Biochemist: The target is a bacterial sulfurtransferase of the TusA family: MTGKTAFDREVDCYGLWCPMPIVKASEEMTRMEAGSVLKIISTDSAAEEDFRAWSRKTGNAFLECTRDGELLEIYIRKGA

The starting nanobody, numbered sequentially along its chain, is: EVQLVESGGGLVQPGGSLRLSCTASGMVSNIYDMGWYRQAPGNQRELAATIYQGGFAIYADSVKGRFTISRDKNTVYLQMNSLKPEDTAVYYCHLDLRRSASSLDEYWGQGTQVTVSS

Here is the predicted structure of the unmutated complex.
Amino acid sequence: MTGKTAFDREVDCYGLWCPMPIVKASEEMTRMEAGSVLKIISTDSAAEEDFRAWSRKTGNAFLECTRDGELLEIYIRKGA
Amino acid sequence: EVQLVESGGGLVQPGGSLRLSCTASGMVSNIYDMGWYRQAPGNQRELAATIYQGGFAIYADSVKGRFTISRDKNTVYLQMNSLKPEDTAVYYCHLDLRRSASSLDEYWGQGTQVTVSS
Repeated sequence: MTGKTAFDREVDCYGLWCPMPIVKASEEMTRMEAGSVLKIISTDSAAEEDFRAWSRKTGNAFLECTRDGELLEIYIRKGA
Repeated sequence: EVQLVESGGGLVQPGGSLRLSCTASGMVSNIYDMGWYRQAPGNQRELAATIYQGGFAIYADSVKGRFTISRDKNTVYLQMNSLKPEDTAVYYCHLDLRRSASSLDEYWGQGTQVTVSS
């Protein structure tokens, strides 16, 4: 069992570093409806700060970031 | 220590074009993204466009297809075509610097006025 947050879509950014996680998340968001939640899996230690900044820039809501070993699991809700 | 100098604003008729530029100077290293926000009177500041290291750009829906952002080293340019009255705003240059793995420092320019009016 995990305390995993619910999500609608997932992008795998394992082993990628800036700006590639942002690129993949941005592309996936074009296919999502407002209010939907994107989960991003990243191994880049900078990803949390980067996605917080990206969410502010794009009007999306940064929900949470959890760590599972070397993995960061980042949850962002698409805004209107 | 870090300074952003914008230029290129002005008064233009609908359908016209303007090109904004912004140069970062001072202790500038590890530019993460650089771009433009705009603020019309009575409104909140909103992103117009930003370009990340490596050339990936993000545009607000309201300007996509009409604005093009590009960067050459420490200078970012915004080519604004097919300008509309609703593009009237103060445009602020914005810079994120990567200071550490978990830290971005942001900097803002003084703003340049763009007015689109007949």

Structural biologist: Every structure and binding effect here is computed rather than measured.

Biochemist: Binder Y32 in CDR1 touches target C18 and hydrogen-bonds to target D50. Binder I58 rests on target T58, binder R98 salt-bridges target D50, and binder S103 grazes target E49. I only have budget for predicted gains. Do Y32→H, I58→R, R98→T and S103→K together qualify?

Structural biologist: They don't; predicted binding falls sharply, with no reliable pose. Threonine cannot replace the salt bridge, but any of the substitutions could contribute.

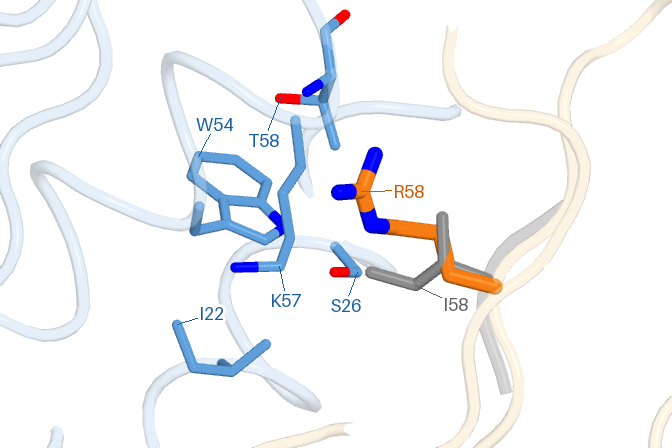
I58→R overlaid on the earlier pose near target S26, W54 and T58, with the old side chain gray, the new one orange and target residues blue. Dashes in these pictures mark polar contacts in a single prediction; only those that persist from model to model count as bonds in the text.

Biochemist: How does predicted binding shift, if at all, with Y32→F and L104→D? Binder L104 in CDR3 lies against target E49.

Structural biologist: It shifts downward, and the pose is uncertain. Phenylalanine lacks tyrosine's hydroxyl, and aspartate may repel target E49; I can't separate the two.

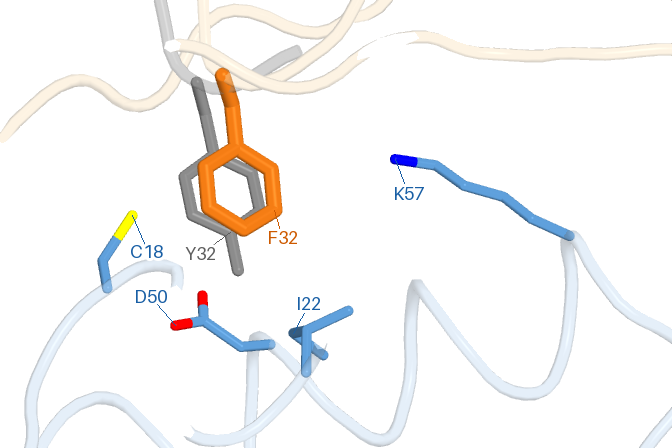
Y32→F near target C18, I22, D50 and K57.

Biochemist: Does Y32→K alone, replacing the ring against target C18 and D50, weaken or strengthen the modelled grip?

Structural biologist: Strengthens it, making this the current lead. Lysine only brushes target C18, D50 and K57, so contacts don't explain the gain, though positive charge near the acidic D50 might help.

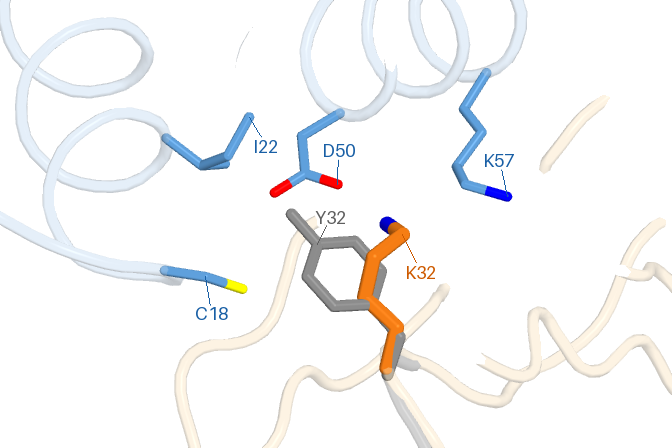
Y32→K near target C18, I22, D50 and K57.

Biochemist: Binder F56 in CDR2 sits on target V23 and S26, and binder D96 in CDR3 salt-bridges target K57. Would you expect F56→M with D96→Y to loosen the hold?

Structural biologist: Yes, the predicted hold loosens greatly, and no dependable pose emerges. Losing the flat ring, the negative charge or both could be responsible.

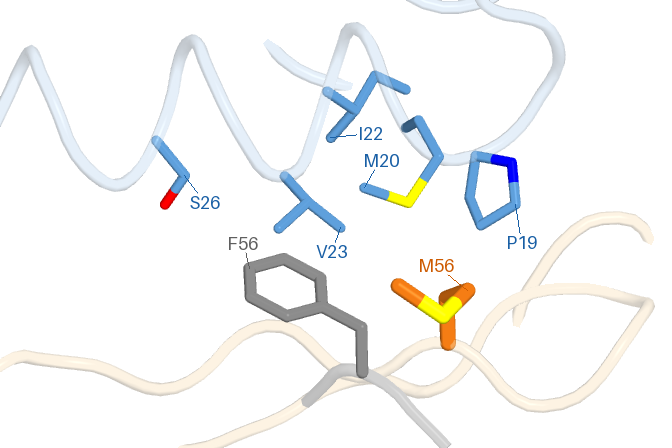
F56→M near target P19, I22, V23 and S26.

Biochemist: Do F56→Y and A101→V make the binder stick better in the predictions? Binder A101 touches target S45 and A46.

Structural biologist: No, predicted binding is worse. Both new residues keep their predecessors' partners, so the contacts offer no clear reason.

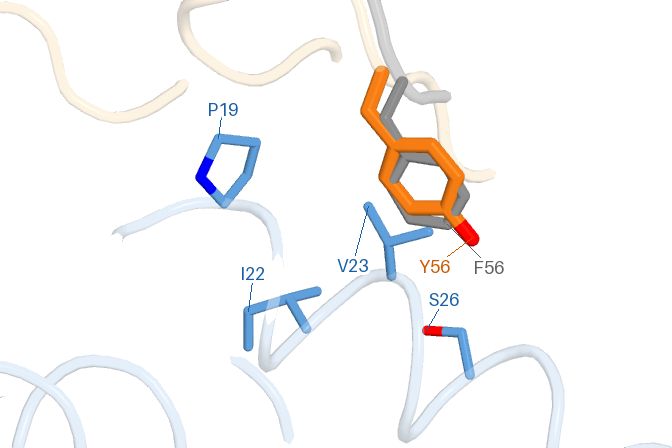
F56→Y near target P19, I22, V23 and S26.

Biochemist: Binder D96 pairs with target K57, while S103 has no stable partner in the current lead. Do D96→E and S103→R qualify as a predicted gain?

Structural biologist: They qualify; computed binding goes up, and both carry forward. Glutamate keeps the salt bridge, and arginine makes no lasting contact. Binder Q53 gains a hydrogen bond to the backbone of target C18, although binder K32 now sits near the similarly charged target K57. The longer acid may fit better, but it isn't tested alone.

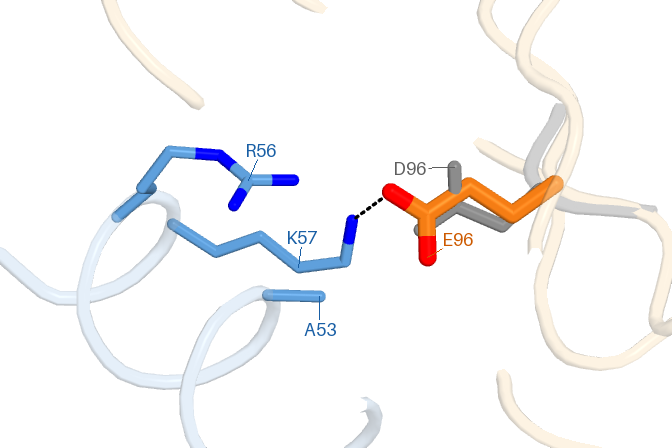
D96→E near target A53, R56 and K57.

Biochemist: Binder D33 in CDR1 also salt-bridges target K57. How does predicted binding shift with D33→S?

Structural biologist: Downward. Serine hardly reaches that lysine. Binder K32 gains a salt bridge to target D50, but binder Y52 loses target P19, and binder Q53 loses its hydrogen bond. I infer that target K57 favors having both acids nearby.

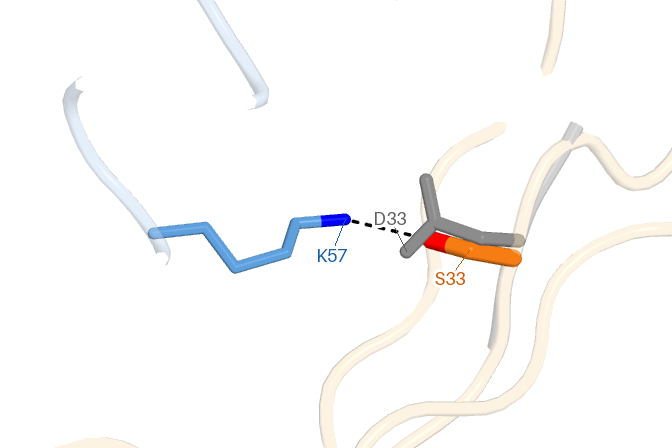
D33→S beside target K57.

Biochemist: Binder Y52 in CDR2 covers target P19 and I22, and binder R98 pairs with target D50. Do Y52→F and R98→M weaken or strengthen the modelled grip?

Structural biologist: They weaken it severely, leaving no trustworthy pose. A hydroxyl and a positive charge disappear together, and either could matter.

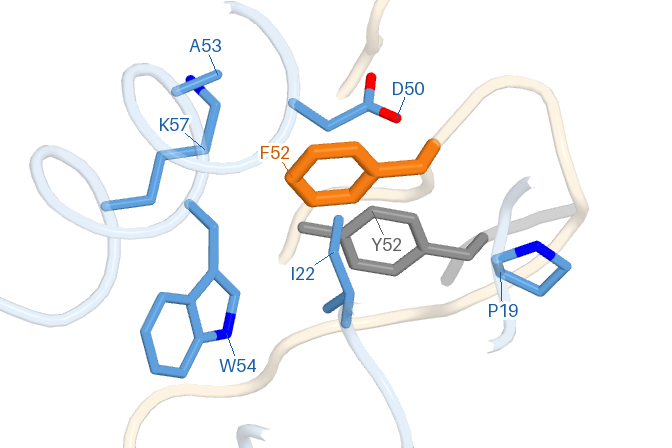
Y52→F near target P19, I22, D50 and W54.

Biochemist: Would you expect R98→Y alone, replacing the partner of target D50, to loosen the hold?

Structural biologist: Yes, the predicted hold loosens. Tyrosine lies against target A46 and D50 and hydrogen-bonds to the latter. Binder F56 gains target I22, while binder A101 loses target S45 and A46. A neutral hydrogen bond is probably a poor replacement for the charge pair.

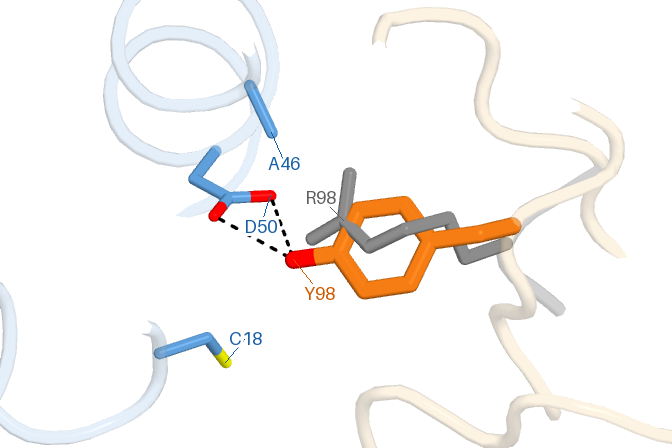
R98→Y near target C18, A46 and D50.

Biochemist: Binder T50 and H94 both skim target K57. Do T50→S and H94→Y, combined with F56→V at target V23 and R98→E at target D50, improve predicted sticking?

Structural biologist: No, predicted binding is much worse, with no credible pose. An acid facing target D50 plausibly repels it, though the other substitutions may share the blame.

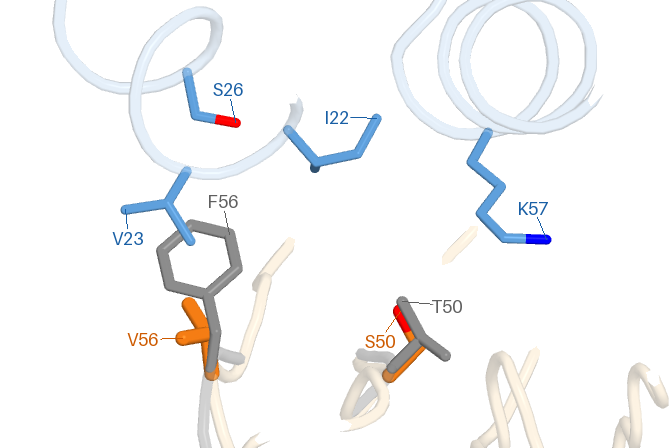
F56→V and T50→S overlaid on the earlier pose near target I22, V23, S26 and K57.

Biochemist: Does Y52→M, replacing the ring on target P19 and I22, qualify for my budget?

Structural biologist: It doesn't; predicted binding drops steeply, and the pose becomes unreliable. This substitution stands alone, so the tyrosine matters. Its broad ring probably covers that nonpolar patch better than a flexible chain can.

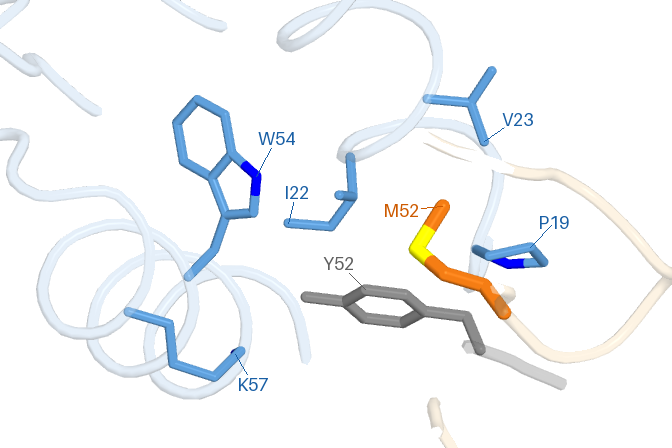
Y52→M near target P19, I22, V23 and W54.

Biochemist: Binder K32 sits near target K57, and binder Q53 bonds to the backbone of target C18. Binder G55 has no regular contact, and binder S102 grazes target E49. How does predicted binding shift with K32→H, Q53→S, G55→S and S102→G?

Structural biologist: Upward, and this design becomes the current lead. Histidine rests on target D50 and hydrogen-bonds to it. Binder S53 brushes target C18 and P19, binder G102 brushes target A46 and E49, and binder S55 stays free. Binder L104 gains a backbone hydrogen bond to target E49, while binder A101 loses its contacts. The new bonds and less crowding of positive charges may help, but no substitution earns individual credit.

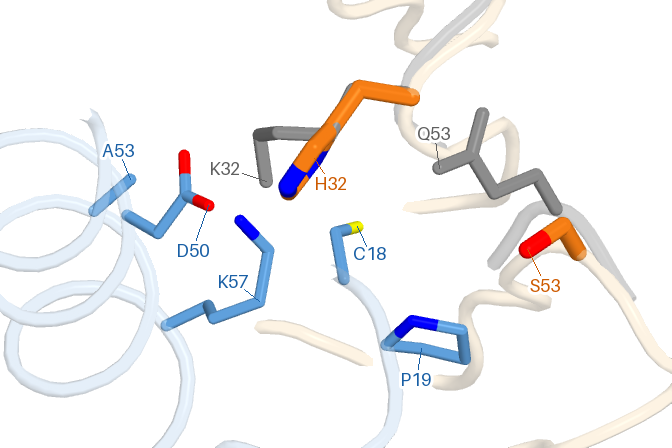
K32→H and Q53→S near target C18, P19, D50 and K57.

Biochemist: Next come S53→A and G102→L at those light contacts, F56→G at target V23 and S26, and E96→Y at the salt bridge to target K57. Is the modelled grip weaker or stronger?

Structural biologist: Far weaker. Binder Y96 touches target A53 and K57 and hydrogen-bonds to target R56, but the charge pair is gone. Binder G56 and L102 make only glancing contacts, and binder A53 none that last. Binder I58 leaves target T58, and binder L104 loses its hydrogen bond. Fresh contacts, including binder Y37 on target K57, apparently cannot compensate.

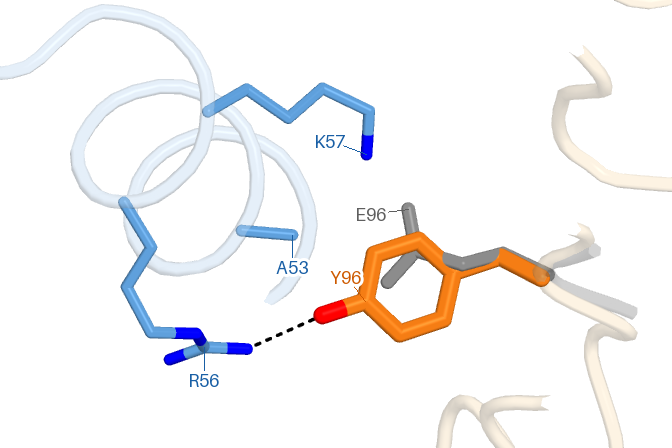
E96→Y near target A53, R56 and K57.

Biochemist: Binder H32, E96 and L104 engage target D50, K57 and E49 respectively, and binder S53 skims target C18 and P19. Would you expect H32→R, S53→Y, E96→H and L104→H to loosen the hold?

Structural biologist: Yes, the predicted hold loosens drastically, without a convincing pose. Removing an acid from target K57 while adding positive charge nearby is one possible cause among several.

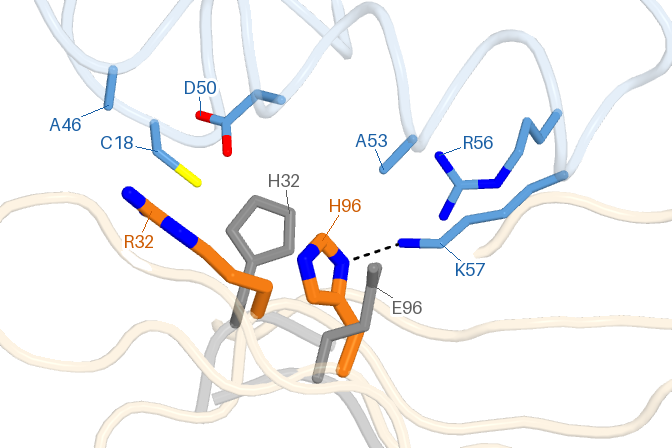
H32→R and E96→H near target C18, D50, R56 and K57.

Biochemist: Binder R98 still salt-bridges target D50. Does R98→Y make the current lead stick better in the predictions?

Structural biologist: No, predicted binding is far worse. Tyrosine touches target C18 and D50 and again hydrogen-bonds to the aspartate. Binder H32 no longer packs against target D50, and binder F56 loses target S26. That aspartate seems to favor a charged partner in both backgrounds.

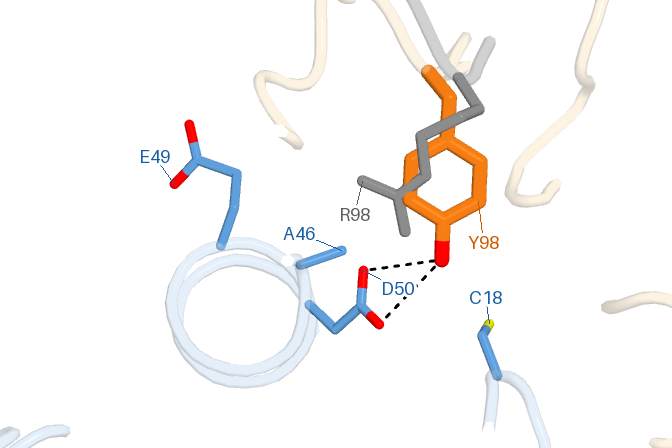
R98→Y near target C18, A46, E49 and D50.

Biochemist: Binder F56 lies on target V23 and S26, and binder A101 now has no consistent contact. Do F56→L and A101→G qualify as a predicted gain?

Structural biologist: They don't; computed binding goes down a long way. Leucine touches target I22 and V23 but misses S26, and glycine finds no partner. Leucine may cover the helix less well, or glycine may make CDR3 too flexible.

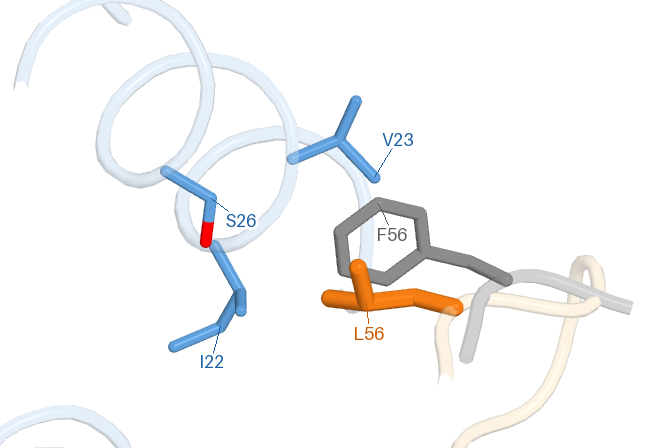
F56→L near target I22, V23 and S26.

Biochemist: Which design is best overall?

Structural biologist: The one carrying Y32→H, Q53→S, G55→S, D96→E, S102→G and S103→R relative to the start. It is predicted to bind far better, with moderate confidence in its interface.

Its sequence is: EVQLVESGGGLVQPGGSLRLSCTASGMVSNIHDMGWYRQAPGNQRELAATIYSGSFAIYADSVKGRFTISRDKNTVYLQMNSLKPEDTAVYYCHLELRRSAGRLDEYWGQGTQVTVSS

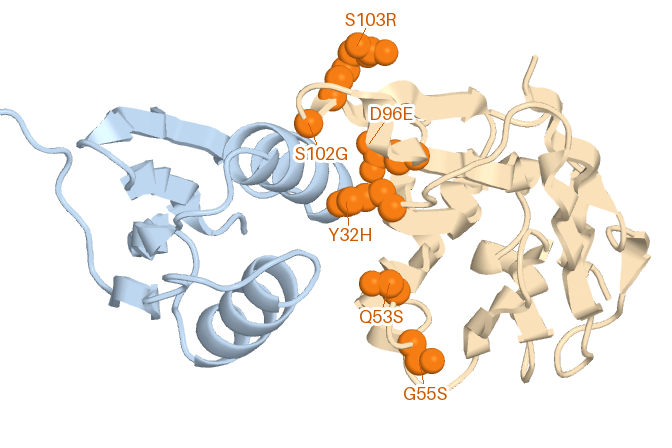
The whole final complex, with the target pale blue, the binder pale orange and side chains that differ from the start as orange spheres.

Biochemist: So what does this target want from a binder?

Structural biologist: The predictions favor matched charges beside aromatic packing. Target K57 favors acids at binder 33 and 96, with binder L47 and T50 packed against it. Target D50 favors arginine at binder 98. Binder 32 is more tolerant, with lysine beating tyrosine and a hydrogen-bonding histidine in the best design.

On the nonpolar side, the predictions favor binder Y52 over target P19 and I22, and binder F56 over target V23 and S26. Binder I58 on target T58 and binder L104 on target E49 complete the interface.

They argue against neutralizing the salt bridges or trading the ring at binder 52 for methionine. Every design replacing binder F56 or L104 also fares worse in the predictions, but always alongside other substitutions, so that warning is less certain.